# A nanobody against a Frateuria DUF3887 protein, side chain by side chain

The target was a DUF3887 domain-containing protein from unclassified Frateuria.

Target sequence, possibly one domain of the protein: MPRLPALLLACLACGAGHASSLAAPCAGKASRLSETLAAHDYRGANAQLGVTMRIMFSPEQLQSNWESLTAAYGAYRSHAEAAVASDDGKDVIVRVPLSFAKGTKTLQVACSADGNGDISSLAFL

Starting nanobody, numbered sequentially along the chain: QVQLQESGGGLVQAGSSLRLACAATGSISSIRIMGWYRQAPGKQRGMVAIILRDDKIYYADSVKGRFTISRDNAKNTVYLQMNSLKPEDTATYYCHALGKRVDPRYWGFRAYWGQGTQVTVSS

The predicted pose of the binder on its target:
Amino acid sequence: MPRLPALLLACLACGAGHASSLAAPCAGKASRLSETLAAHDYRGANAQLGVTMRIMFSPEQLQSNWESLTAAYGAYRSHAEAAVASDDGKDVIVRVPLSFAKGTKTLQVACSADGNGDISSLAFL
Amino acid sequence: QVQLQESGGGLVQAGSSLRLACAATGSISSIRIMGWYRQAPGKQRGMVAIILRDDKIYYADSVKGRFTISRDNAKNTVYLQMNSLKPEDTATYYCHALGKRVDPRYWGFRAYWGQGTQVTVSS
């Protein structure tokens, strides 16, 4: 059941015109961002961001923000597979569900053609 | 939301000066970084100059000493003074902003881009 809808969604993205060259790299960056934060590799997390975002989100800022999440929601446990939430050829939005001991948060990133395909938006939902 | 409008581009000879302006409207209190990127045909969009809310400034190495970014907070406008222009400065110049999300309960940023203004420097 879930495997078939996921494959159809990928085909629908291809069928809505040319499949966006941003989608797979953006999903990869979103997953790596989740994994580096969970591993306390804040330099690796910073490296997933576009240039302006890297200036704004130093490794120290990323650490502080991640520790605020674990303070609020308990120990990190796991993340689900990154999923493309939307792809209009110019912007791709990807979501990574995160599980903590006391709740869940979803990492949402955007990657934009205007930003060389780098992460240009970041939020925890 | 933030909207960015560029002005001041044009065609000039090498050695000339131009001043670009970018006016921001909308949720301007959320803006933490403003600045300029440029893109020449066949190249990726690259940072030129940015100014942070605390007035820290960063320049690309290729423009240091020739370009100056400044901000007029009363007009919510950033300027790029471009002196000693070279043919290699030919590009579309884009205003860029990074804004903090409005909801204080979680951290996050959003990138904003203008439509671009053409700068062409002839030899």

Structures and mutation effects were all computed by prediction, and none was measured.

## CDR3 along the target strand at S120

Round 1 changed A to I at position 111, in CDR3, and the modelled interface improved greatly. Alanine already touched the target's S120 and shared a backbone hydrogen bond with it. Isoleucine kept both and also reached the target's M53, probably burying more nonpolar surface. Although the binder's F109 lost contact with target M56, this design became the incumbent.

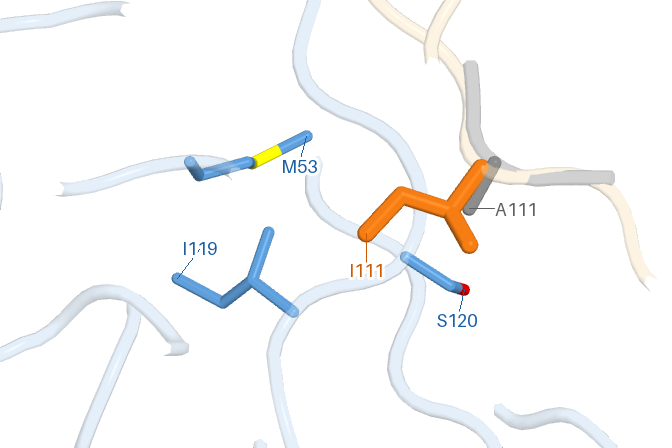
A to I at position 111, with the old side chain gray, the new one orange, and target residues M53, I119 and S120 blue. Only one of the repeated predictions is pictured each time, with dashes for its possible hydrogen bonds; some don't hold up in repeat predictions, and the text doesn't count them.

Round 2 combined R to G at position 105 with R to H at position 110, both in CDR3, and gave a better predicted binder. Neither arginine had done much at the interface. H110 lay against the target's S121 and hydrogen-bonded to it, while G105 only grazed target L125. The binder's Y106 gained contact with L125, and its W107 lost target L62, N65 and L122. The new hydrogen bond may have helped, but neither mutation was tested alone. Both were kept.

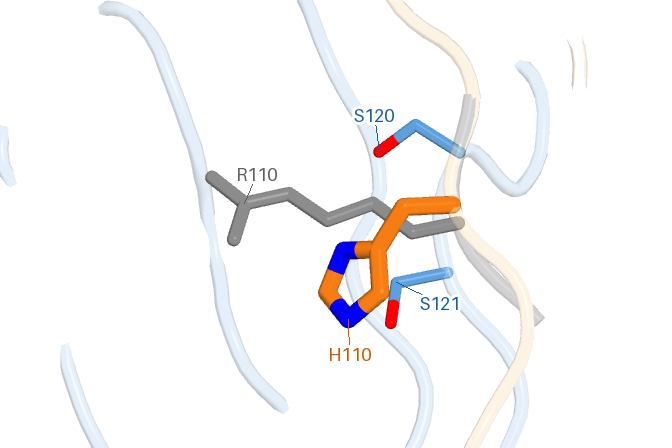
R to H at position 110, beside target S120 and S121.

In round 3, I to V at position 111 sharply reduced predicted binding. Valine preserved the interactions with target S120 but, one carbon shorter, missed M53. This suggested that reach mattered here, and isoleucine stayed.

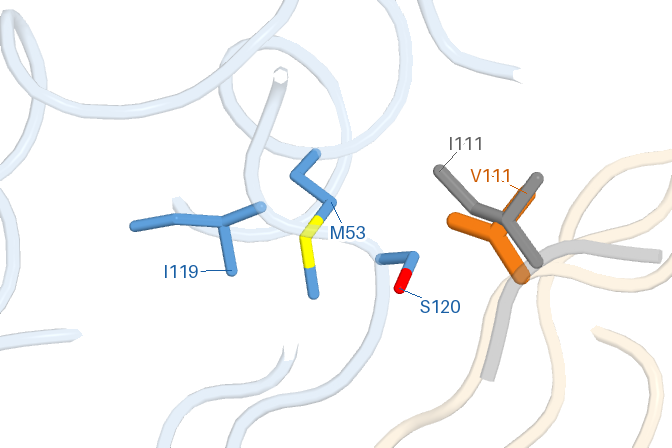
I to V at position 111, with target M53, I119 and S120.

Round 4 paired F to D at position 109 with I to L at position 111, and the modelled interface deteriorated badly. F109 had rested against target M56 and F57, with a backbone hydrogen bond to L122. Aspartate retained only F57 and bonded through its backbone to S121 instead, putting a charge by a nonpolar patch. Leucine kept S120 but exchanged M53 for T52. The binder's L98 also lost T52 and M53, and new contacts from its G105 and Y106 did not compensate. Either mutation could have been responsible, and both were dropped.

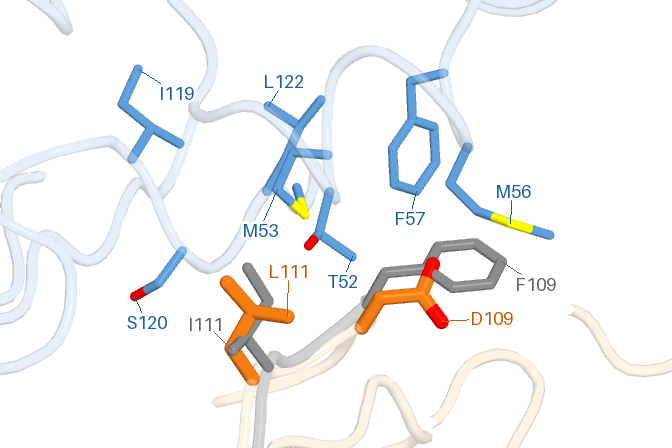
F to D at position 109 and I to L at position 111, among target residues including T52, M53, M56 and F57.

## The middle of CDR3

Round 5, Y to G at position 106, improved predicted binding. Tyrosine had leaned on the target's A123 and L125, whereas glycine made no lasting contact. The contacts did not explain the gain, though glycine may have let the loop bend more comfortably. This became the incumbent.

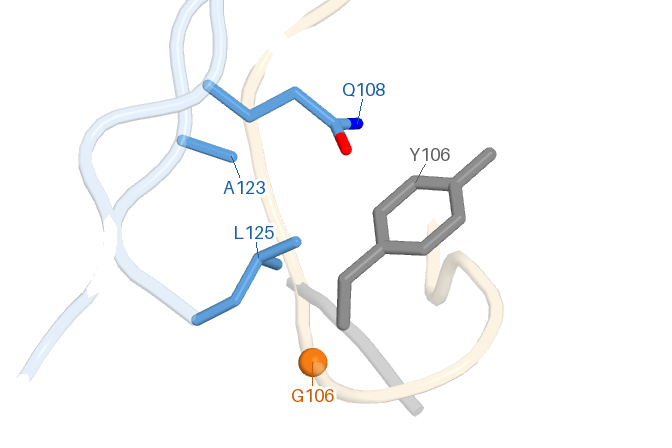
Y to G at position 106, near target Q108, A123 and L125.

Round 6 brought G to I at position 108 and F to Y at position 109, leaving predicted binding essentially unchanged. Glycine had only brushed target L122 and A123, while isoleucine settled against A123 and L125. Tyrosine kept phenylalanine's contacts and added a backbone hydrogen bond to target S121, and the binder's G105 gained one to the target's K105. The extra contacts brought no net benefit, so the incumbent stood.

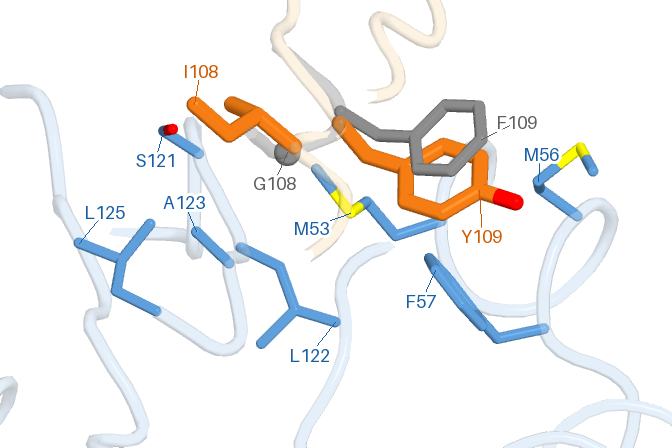
G to I at position 108 and F to Y at position 109, with target residues including M56, F57, A123 and L125.

## Around the target's M53 and M56

Round 7 made R to V at position 32, in CDR1, and I to T at position 111, producing a much poorer predicted binder. Valine still touched target M56, as arginine had. Threonine added a hydrogen bond to the target's S120 backbone but lost M53. That echoed round 3, although the CDR1 mutation may have contributed. Neither was retained.

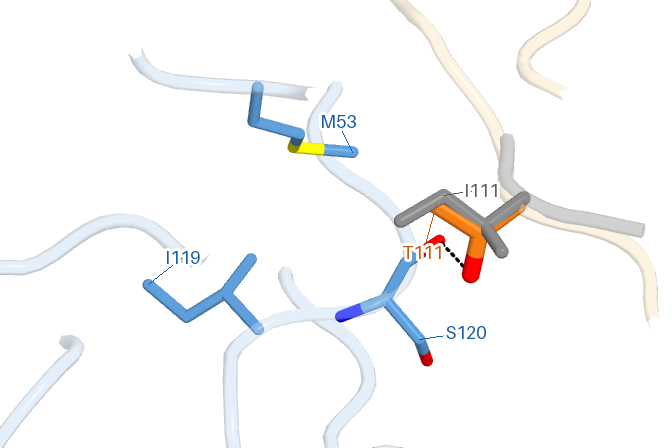
I to T at position 111, with target M53, I119 and S120.

In round 8, L to F at position 98 together with F to H at position 109 was predicted to be very harmful. The larger F98, in CDR3, kept leucine's contacts with target T52, M53 and M56 and extended to F57. The more polar H109 held F57 but lost M56, and the binder's H110 lost its hydrogen bond to target S121. Crowding at 98 and poorer nonpolar cover at 109 were both plausible causes. The pair was discarded.

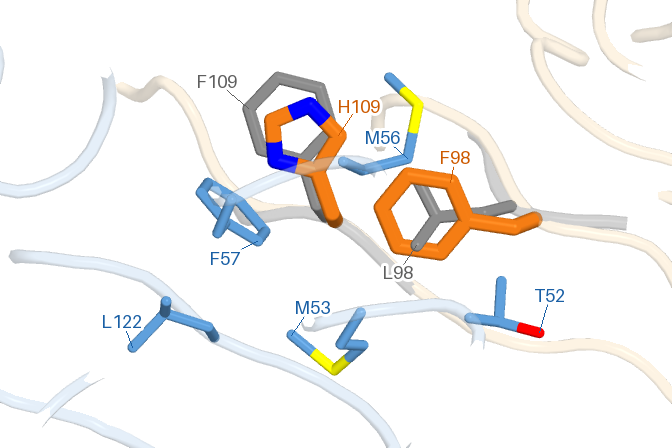
L to F at position 98 and F to H at position 109, with target T52, M53, M56, F57 and L122.

Round 9 tried F to L at position 109 and H to L at position 110, and predicted binding fell steeply. The mutations removed both the ring over target M56 and F57 and the side chain that hydrogen-bonded to S121. The complex could not be modelled reliably, so the new contacts were unknown. The incumbent remained.

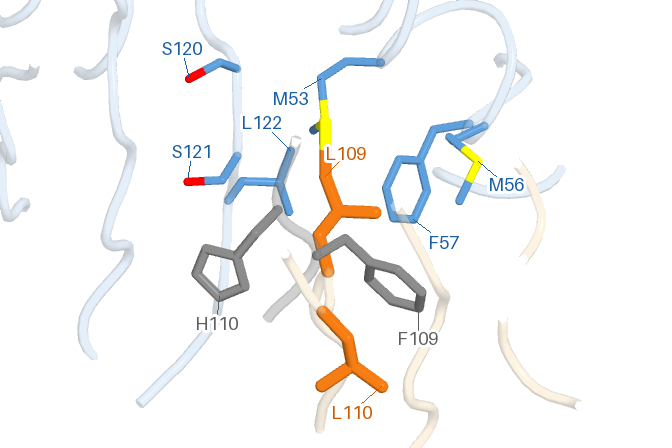
F to L at position 109 and H to L at position 110, with target residues including M56, F57 and S121.

With G to L at position 108 in round 10, the modelled interface deteriorated. Like glycine, leucine only skimmed target L122 and A123, and it grazed S121 too. It may have cost flexibility without finding the snug fit that isoleucine had in round 6. Glycine was kept.

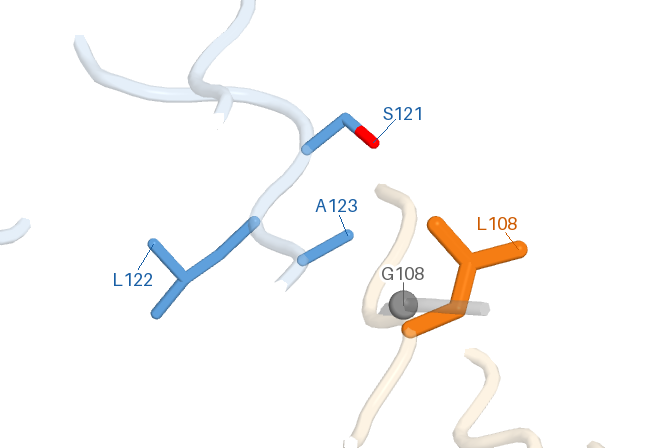
G to L at position 108, beside target S121, L122 and A123.

## CDR1 and CDR2 at the target's I55 and M56

Round 11 joined R to S at position 32 with I to T at position 50, in CDR2, and the result was a far poorer predicted binder. Serine still met target M56, but the smaller, polar threonine gave up isoleucine's contact with target I55. The framework's W113 also lost target D114. Uncovering I55 was a plausible cost, though inseparable from the loss of arginine. Both mutations were rejected.

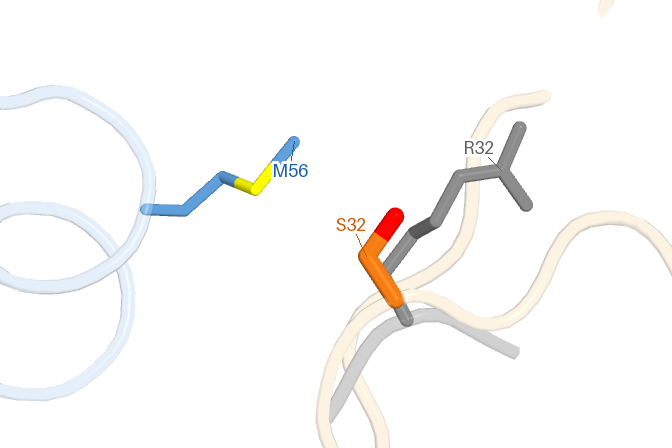
R to S at position 32, next to target M56.

In round 12, R to G at position 32 alone greatly reduced predicted binding. Arginine had lain against target M56, which glycine scarcely reached. Arginine's long aliphatic stem may have supplied cover that shorter residues could not match, and it stayed.

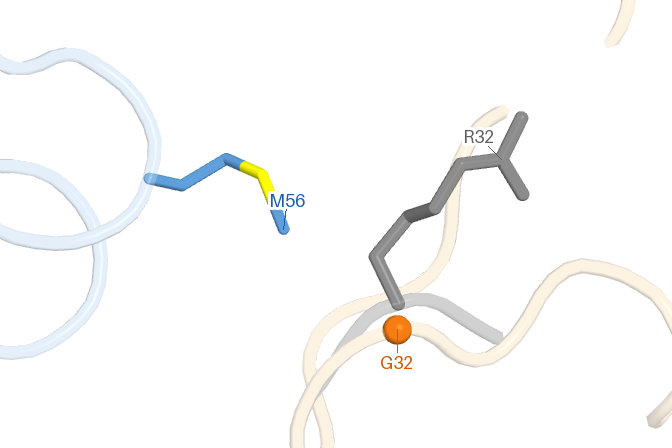
R to G at position 32, next to target M56.

## Side chains in CDR2 and CDR3

Round 13, G to E at position 105, was predicted to be harmless. Glycine had no persistent contact, and glutamate made a backbone hydrogen bond to the target's K105. No salt bridge appeared, which may be why the charge added nothing. The incumbent was retained.

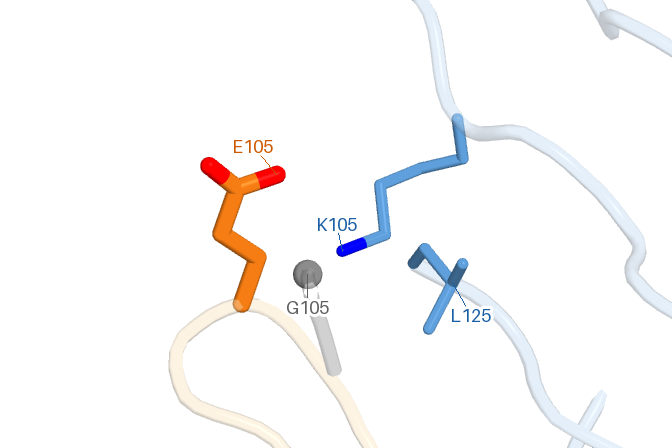
G to E at position 105, with the old binder laid onto the new pose near target K105 and L125.

Predicted binding also held level in round 14, after Y to F at position 58 in CDR2. Both rings sat against target I55, suggesting that the hydroxyl was dispensable. With no gain, tyrosine remained.

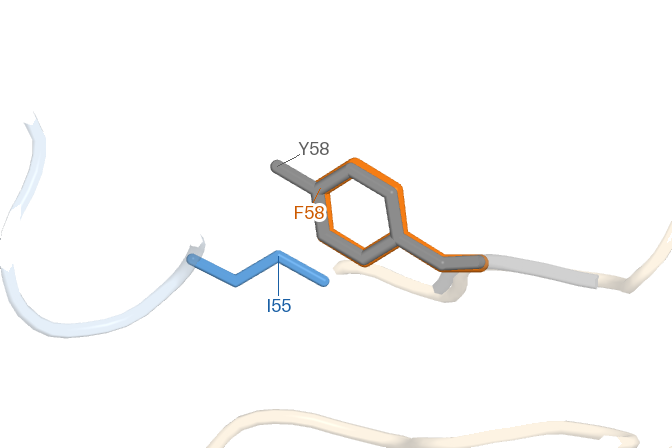
Y to F at position 58, against target I55.

Round 15 combined R to I at position 101, in CDR3, with F to Y at position 109, and the modelled interface improved. R101 had hydrogen-bonded to target S121 in the starting design but by now had no stable partner. Isoleucine lightly touched S121 and A123. Tyrosine again preserved the M56, F57 and L122 interactions and added the backbone bond to S121. Neither was tested alone, so the credit belonged to the pair, which entered the incumbent.

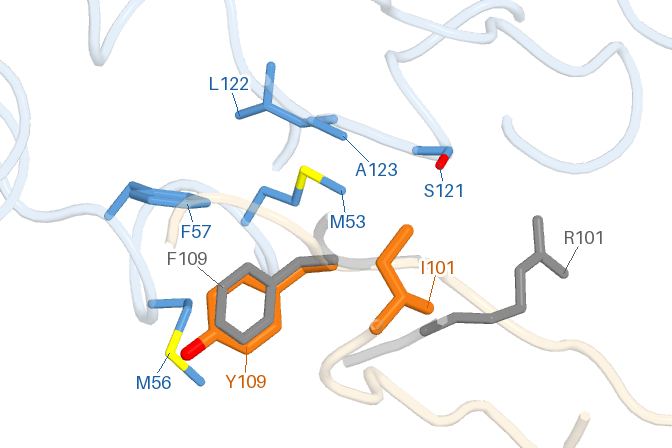
R to I at position 101 and F to Y at position 109, with target residues including M56, F57, S121 and A123.

## CDR1 against the target helix

Round 16, I to D at position 33, was predicted to be severely harmful. Isoleucine had nestled against target T52 and M56, and with aspartate no trustworthy binding arrangement emerged. A charge at this largely nonpolar spot was probably costly to bury. Isoleucine stayed.

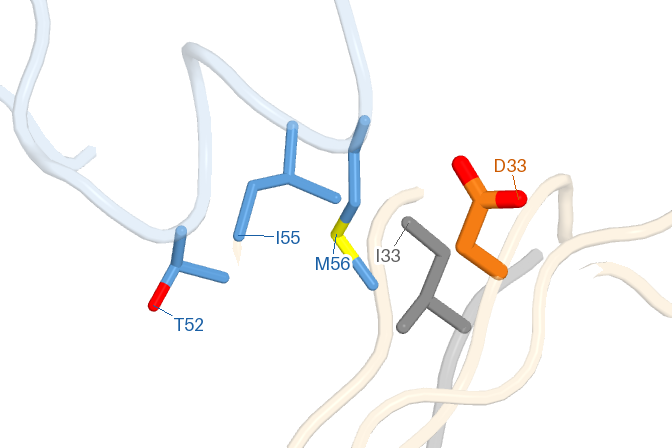
I to D at position 33, with target T52, I55 and M56.

Round 17 repeated R to G at position 32 on the updated incumbent, and it was a poorer predicted binder, though by less than in round 12. Contact with target M56 again dwindled, while the binder's W107 gained a backbone hydrogen bond to target F124. Arginine was kept.

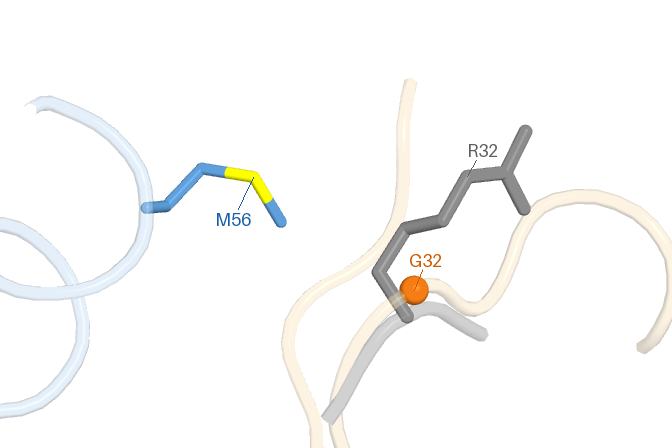
R to G at position 32 in the updated incumbent, beside target M56.

## What this target wants

The best design came from round 15 and was a far better predicted binder than the start, with a confidently modelled interface. It carried I101, G105, G106, Y109, H110 and I111, all in CDR3.

Final sequence: QVQLQESGGGLVQAGSSLRLACAATGSISSIRIMGWYRQAPGKQRGMVAIILRDDKIYYADSVKGRFTISRDNAKNTVYLQMNSLKPEDTATYYCHALGKIVDPGGWGYHIYWGQGTQVTVSS

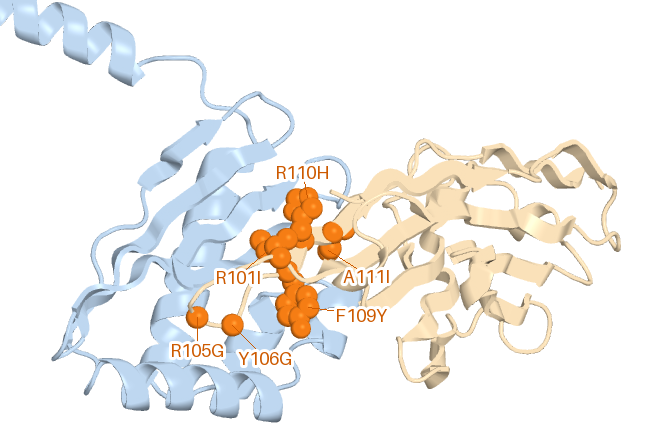
The final complex, with the target pale blue, the binder pale orange, and side chains differing from the start as orange spheres.

The predictions favored nonpolar cover over the target's helical M53, I55 and M56, alongside backbone hydrogen bonds to its strand at S120 to L122. The clearest preference was isoleucine at binder position 111, the only residue tried there that reached M53. CDR1 did best with the long R32 and nonpolar I33 against M56, and either tyrosine or phenylalanine at 58 suited I55. Evidence from paired mutations also pointed to phenylalanine or tyrosine at 109, hydrogen-bonding histidine at 110, leucine at 98 and isoleucine at 50.

Other binder contacts were never tested by mutation. W107 sat among target L37, F57, L62, W66, L69 and F124, Y37 and H96 hydrogen-bonded to target T52, and R45 engaged target D114 and N116.

In the middle of CDR3, the predictions favored glycine over tyrosine at 106 and over leucine at 108, and accepted glycine or glutamate at 105. They argued against shortening 32 or 111, placing charge or polarity against the nonpolar patch, and assuming that more contacts make a better interface.